# Fitting a minibinder to a cyclophilin-like domain

The target, a cyclophilin TM1367-like domain-containing protein from unclassified Candidatus Bathyarchaeota: MGESQARTPIRIKIAEVGEAPGELNRLTAPLTVGDILKMLPINGRTVPAHGCVSIILGLKRGAEKPVTQVDAGTIAYWPRTGSLCIYPEATRTYGPVNKIGRVTGNLEIFKNLKSGSRIIVVPV

The starting 64-residue binder: SESPLEKEIFEMLAIFLAKGKLSKEDLRKFRALVREFIRKYGDEDPEFARKLERLLRYIEENAQ

Computed backbone of the complex, before any changes:
Amino acid sequence: MGESQARTPIRIKIAEVGEAPGELNRLTAPLTVGDILKMLPINGRTVPAHGCVSIILGLKRGAEKPVTQVDAGTIAYWPRTGSLCIYPEATRTYGPVNKIGRVTGNLEIFKNLKSGSRIIVVPV
Amino acid sequence: SESPLEKEIFEMLAIFLAKGKLSKEDLRKFRALVREFIRKYGDEDPEFARKLERLLRYIEENAQ
Repeated sequence: MGESQARTPIRIKIAEVGEAPGELNRLTAPLTVGDILKMLPINGRTVPAHGCVSIILGLKRGAEKPVTQVDAGTIAYWPRTGSLCIYPEATRTYGPVNKIGRVTGNLEIFKNLKSGSRIIVVPV
Repeated sequence: SESPLEKEIFEMLAIFLAKGKLSKEDLRKFRALVREFIRKYGDEDPEFARKLERLLRYIEENAQ
């Protein structure tokens, strides 16, 4: 009941760079996570910005228990830009974001990315 | 290795994704870049072209 409803393991793959395990978690922002799960697999291009690596989703979802401070490894959705954000280090976000998950290993691959790398987020 | 056009687009995306908005001048430039990308690369990368169009519309309506 709880594990299968709350957490969904994912794998984040970045072409020519590597991959990392992660998970989406419905406990904080269940509506946002629900929308994003329906979009998997997500293909995009990386955009490093303001302490995170971002992917434009095109998802229109408002704030859902938003925060402005995130820990290293946080995966969040930023309603202002419609983007998925991965934070390799603890960061004060530029605006309020919905926490939706975390990277669970190999976080280093996100720290020095160039713009435009192809990225895919898949369920495990 | 990426085209000058792609470089300019990603520079604008970085501004938008860092600040959550574009100035009127940057929005005008971004719109022109997106139109040129679609003209040159829309058949080669249709998924990214569609995402840029949706983003442009989103910014014009919501994130000034």

The site ran across target strands carrying R45, V47 and I56 and the loops around H50, K60 and R80. The binder met it mainly with helices 1 and 3. All structures and outcomes here were computed, and none was tested experimentally. Every change was made to the binder's running best, initially the starting design.

## The two contacting helices

Trial 1 made A18K+E47K+F48V+Y58H. Binder F48 had rested on target R45, and Y58 had hydrogen-bonded to the backbone of target P79 and R80, while A18 and E47 made only glancing contact. Predicted affinity declined. H58 kept the hydrogen bonds and K18 reached target V47 and A49, but V48 lost R45, as did binder E6. Loosening around that arginine may have contributed.

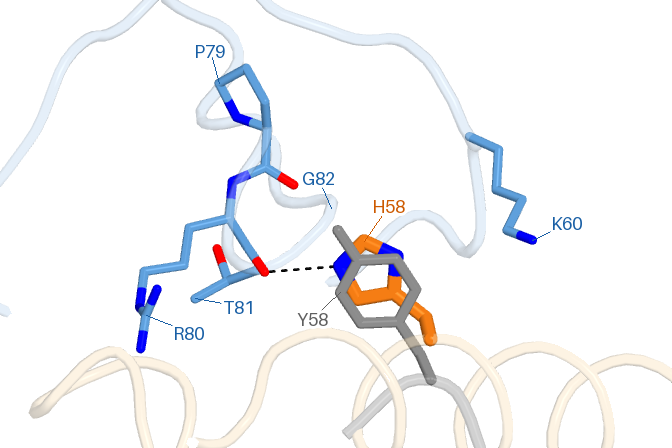
Y58H near target P79, R80 and T81, with the old side chain gray, the new one orange and target residues blue. These views use one predicted model apiece and draw its polar contacts as dashes; the description keeps to bonds found in a majority of the models.

Trial 2 made E2Y+L13A+A14G+E47R. Of the four, only L13 had packed firmly, against target V47 and I56. The variant was predicted to lose much of its affinity. No reliable pose emerged; plausibly, alanine removed hydrophobic contact while glycine destabilized helix 1.

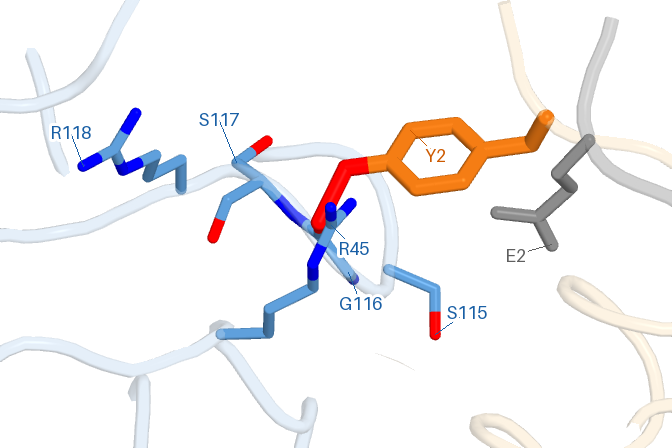
E2Y beside target R45, S115 and R118.

In trial 3, A18L+E47N+N62H+A63L replaced three marginal contacts and A63, which lay against target R80. The binder was predicted to attach far less firmly. L18 met target H50, L63 stayed on R80, and binder Y58 slipped off target T81. These modest shifts did not explain so large a loss.

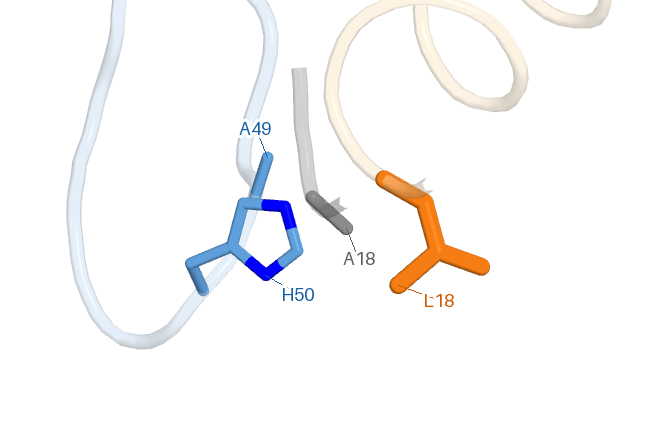
A18L beside target A49 and H50.

Trial 4 made A14W+F16L+K21D+Q64Y. Binder A14 had skimmed target V47 to A49, F16 had leaned on target T81, and K21 and Q64 had bordered target R80, Q64 with a backbone hydrogen bond. The variant was expected to bind far less tightly than the running best. Its placement was uncertain, perhaps because tryptophan could not fit where alanine had been.

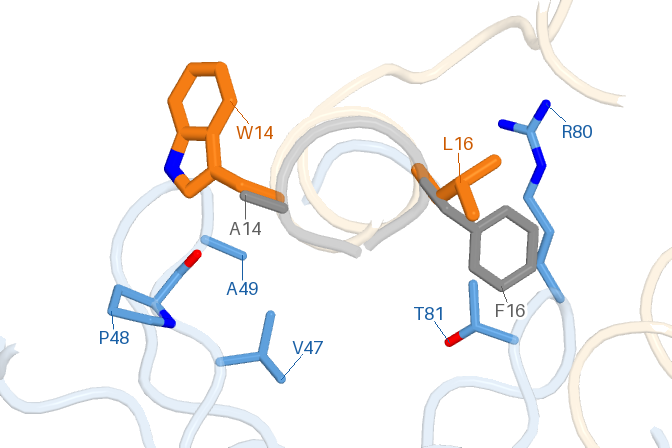
A14W and F16L with target V47, P48, A49, R80 and T81.

Trial 5 made E6D+L13Q+K19R+Y58F. Besides the L13 and Y58 contacts, this altered E6's salt bridge to target R45 and K19's packing on target Y94. The predicted consequence for complex formation was a loss. Q13 still touched target I56, and F58 traded hydrogen bonds for packing on target G58, L59, K60, T81 and G82. Binder D6 and D45 both lacked their bridges to R45, a possible cost, although E2 gained one.

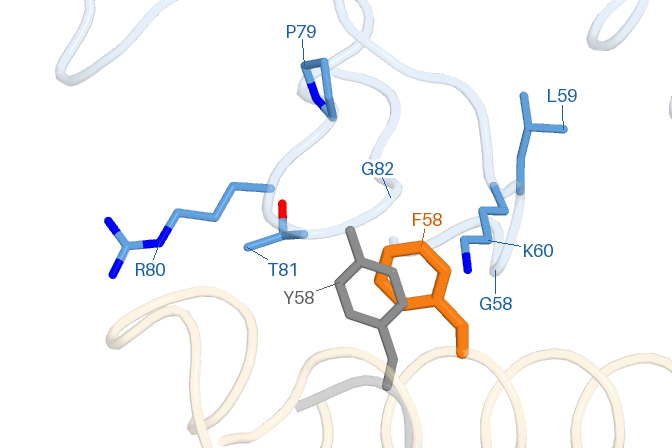
Y58F among target G58, L59, K60, T81 and G82.

## Helix 1 and the loop after it

Trial 6 paired E2K+L17M. Binder E2 had grazed target S115, and L17 had sat on target V47, S54 and T81. Computed affinity fell. M17 spread onto target A49, I56, W78 and S83, but binder D45 lost its salt bridges to target R45 and R118. A lysine near those arginines may have been unfavorable, or methionine may have shifted the helix.

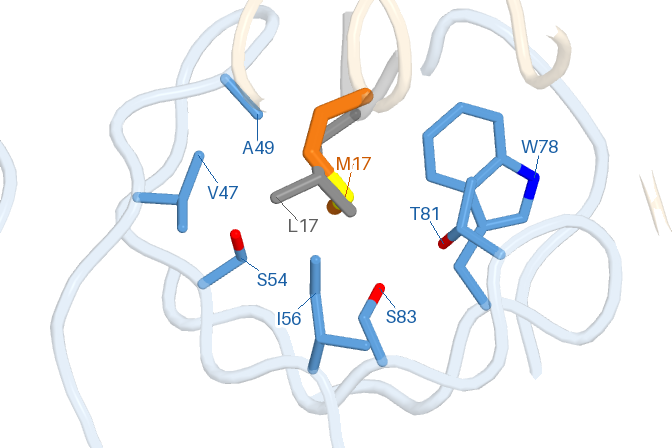
L17M among target V47, A49, I56, W78 and T81.

Trial 7 made A14L+A18H+E47T+L55F. Binder L55 had packed against target I56; the others had touched the target only lightly. The variant was predicted to lose affinity sharply. It found no dependable binding position, and with three side chains enlarged, crowding was a likely cause.

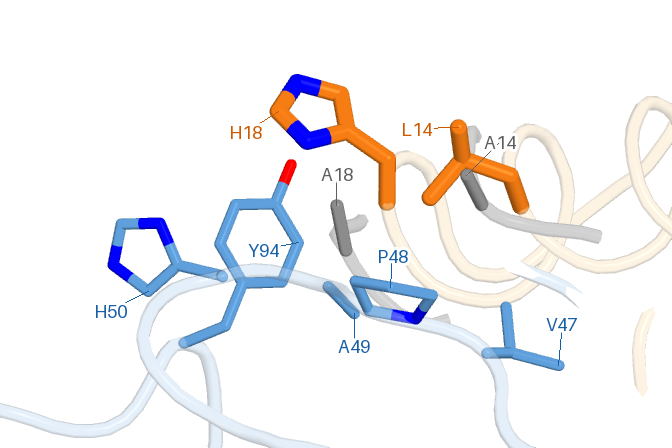
A14L and A18H facing target V47, A49, H50 and Y94.

Trial 8 combined L17M+A18L, changing the leucine over target V47 and the alanine near target H50. Modelled attachment was much weaker. M17 packed as in trial 6 and L18 only brushed H50, while binder K19 left target Y94 and G20 lost its backbone bond to target R80. Two larger neighbors may have propped up this end of the helix.

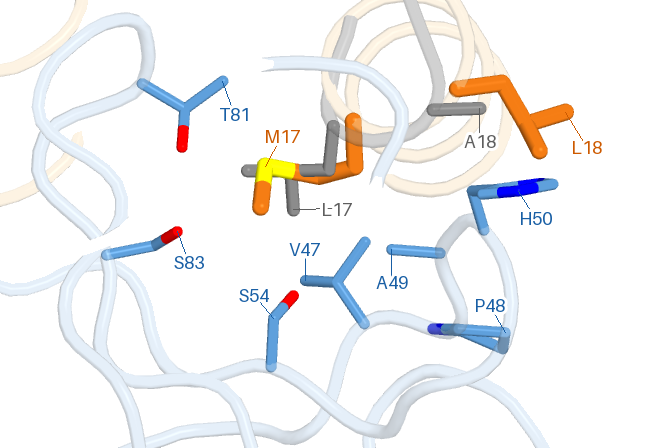
L17M and A18L near target V47, A49, H50 and T81.

Trial 9 made A14L+A63M, replacing the alanines beside target V47 and R80, respectively. Binding was expected to be far looser than for the running best. The complex could not be modelled with confidence. As in trials 4 and 7, a large residue occupied position 14, suggesting limited room there.

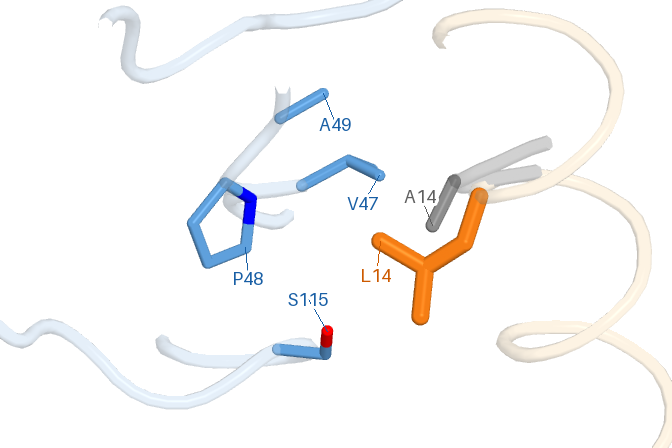
A14L next to target V47, P48 and A49.

Trial 10 made G20W+K21E+F48Q+N62Q. Binder G20 had bonded to target R80 through its backbone, K21 and N62 had lain near that arginine, and F48 had covered target R45. The predicted effect on complex formation was a large loss. No convincing pose remained. Glycine allows loop conformations that tryptophan resists, so the turn may have been distorted.

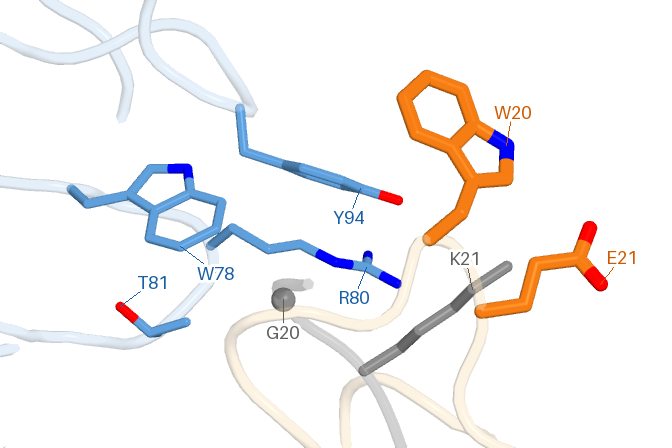
G20W and K21E laid onto the earlier design's pose, near target W78, R80 and Y94.

## Around target V47, H50 and T81

Trial 11 made A14V+L17A+A18Q+Y58F. Binder L17 had packed on target V47, S54 and T81 between two lightly touching alanines, and Y58 had bonded to the target's P79 and R80 backbone. Predicted affinity improved, and all four changes were carried forward.

V14 packed on target V47, A17 touched V47 and I56, and Q18 made a backbone hydrogen bond to target H50. F58 lay across target G58 to K60 and R80 to G82. Shrinking position 17 may have let the helix settle while valine filled a small gap. No single change could be credited, and Y58F had also appeared in a losing variant.

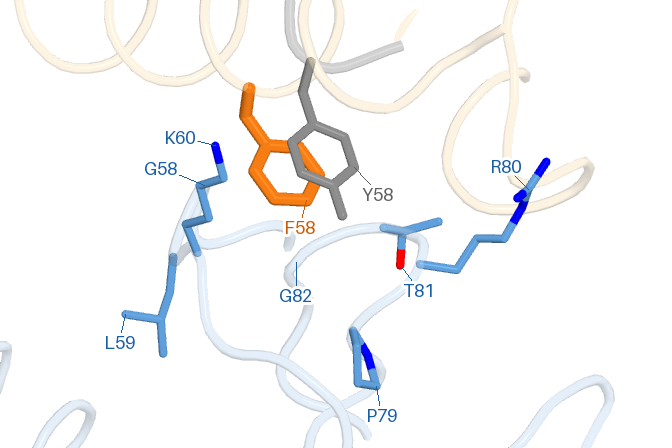
Y58F between target K60 and T81, with G58, L59, R80 and G82 also drawn.

Trial 12 made F10I+L13V+A17R+K21I. Binder F10 had covered target R45, V47, S115 and G116, L13 and A17 had met target I56, and K21 had grazed target R80. The variant was predicted to shed much of its affinity. Its position was unresolved, possibly because arginine brought bulk and charge onto a hydrophobic patch.

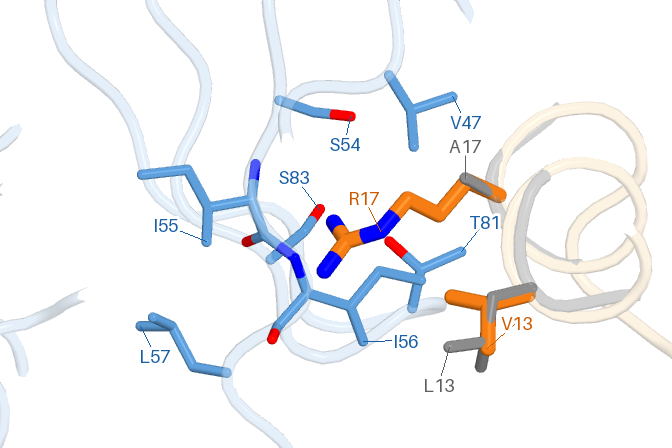
A17R and L13V laid onto the earlier design's pose, near target V47, S54 and I56.

Trial 13 applied Q18W+F58L to the residue bonded to target H50 and the ring spanning two target loops. The binder was predicted to hold on much less firmly. W18 kept the backbone bond and packed on target A49 and H50, but L58 retained only target T81. Leucine probably could not replace the ring's broad, flat surface, though tryptophan may have shared the blame.

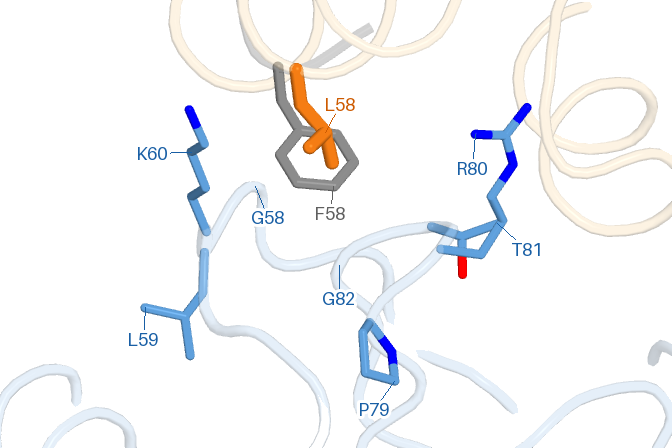
F58L among target G58, K60, R80 and T81.

Trial 14 made F10M+V14D+Q18V+K19Y. Binder F10 and V14 had shared target V47, Q18 had bonded to target H50, and K19 had no steady partner. The variant was expected to bind much more weakly than the running best. V18 kept the backbone bond, but M10 held only target R45 and D14 turned to hydrogen-bond with target S115. Uncovering hydrophobic V47 likely outweighed that new bond.

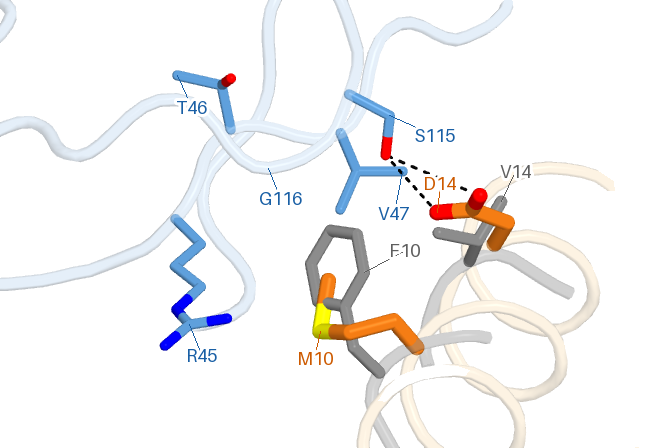
F10M and V14D near target R45, V47 and S115.

Trial 15 made F10N+K19E, again changing the ring over target R45 and V47 and the unpartnered lysine. For complex formation, the prediction was a loss. N10 scarcely reached R45, and E19 made no lasting contact. The missing aromatic packing was the likelier cause, since every variant that replaced F10 fared worse.

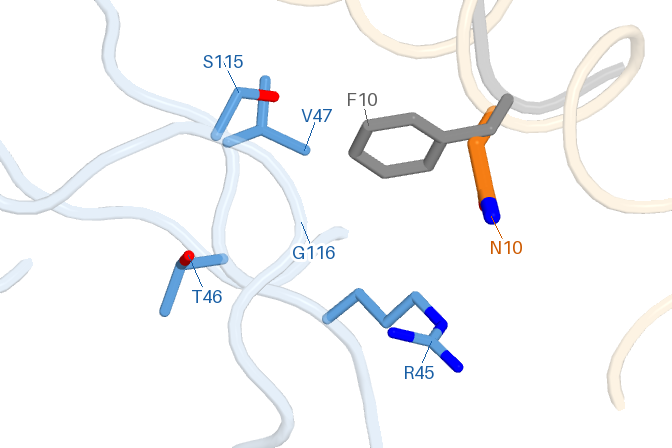
F10N beside target R45, V47 and G116.

## Along target I56 to G58

Trial 16 made L13Q+L55N, replacing two leucines that packed on target I56. Computed affinity rose, and both changes joined the running best. Q13 and N55 each kept contact with I56, and N55 added a hydrogen bond to the backbone of target G58. An amide suits exposed backbone, so that bond may explain the gain, although neither change was tried alone.

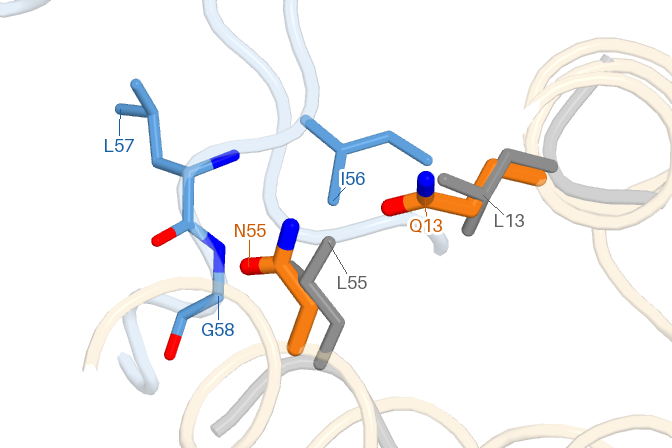
L55N and L13Q beside target I56, L57 and G58.

Trial 17 made E2K+R54Y. In the running best, E2 formed a salt bridge with target R45, while R54 bonded to the backbone of target L57 and packed on target G58. The variant was predicted to lose affinity heavily. Neither new residue held a contact, and binder N55 lost its hold on target I56 and G58. Reversing the charge and removing arginine's hydrogen bond probably loosened both sites.

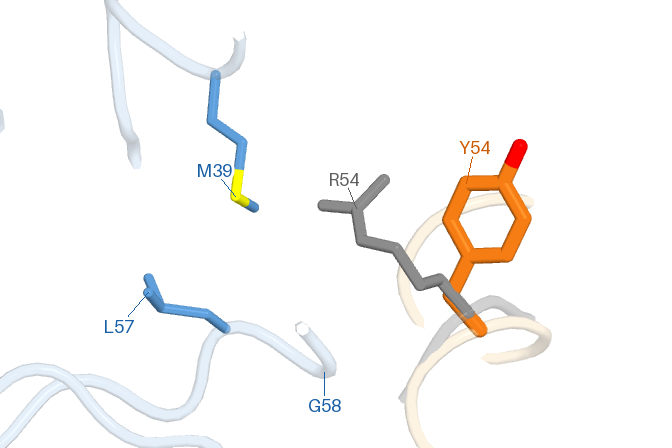
R54Y near target M39, L57 and G58.

## The whole interface

The best design overall came from trial 16 and carried L13Q+A14V+L17A+A18Q+L55N+Y58F. Its interface was modelled with confidence, and it was predicted to bind better than the starting design.

Its sequence: SESPLEKEIFEMQVIFAQKGKLSKEDLRKFRALVREFIRKYGDEDPEFARKLERNLRFIEENAQ

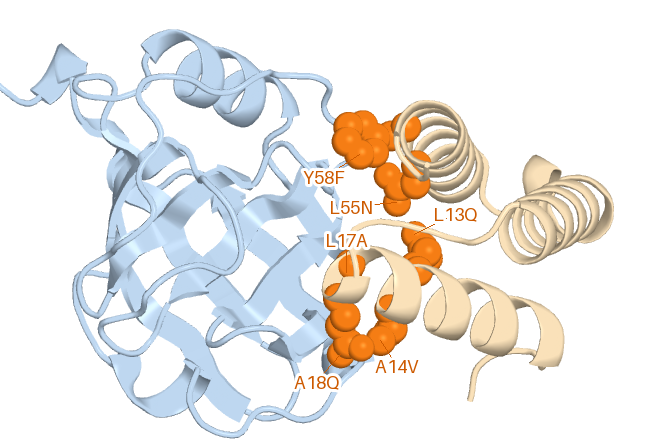
The final complex, with the target pale blue, the binder pale orange and side chains that differ from the start as orange spheres.

The predictions favored two aromatic anchors on the binder: F10 over target R45, V47 and G116, and F58 across the target's K60 and T81 loops. Between them, they favored compact hydrophobic residues, V14 and A17, against target V47.

Polar side chains suited the exposed target backbone, with binder Q18 at target P48 to H50, R54 at target L57 and N55 at target G58. Binder Q13 could still pack on target I56. Acidic E2 and E61 paired with target R45 and K60, and G20 kept its backbone bond to target R80.

The predictions argued against smaller replacements for either aromatic anchor, bulk or charge at binder positions 14 and 17, lysine at position 2, and loss of G20 or R54. Because changes always came in groups, these preferences remained inferences from the pattern across trials.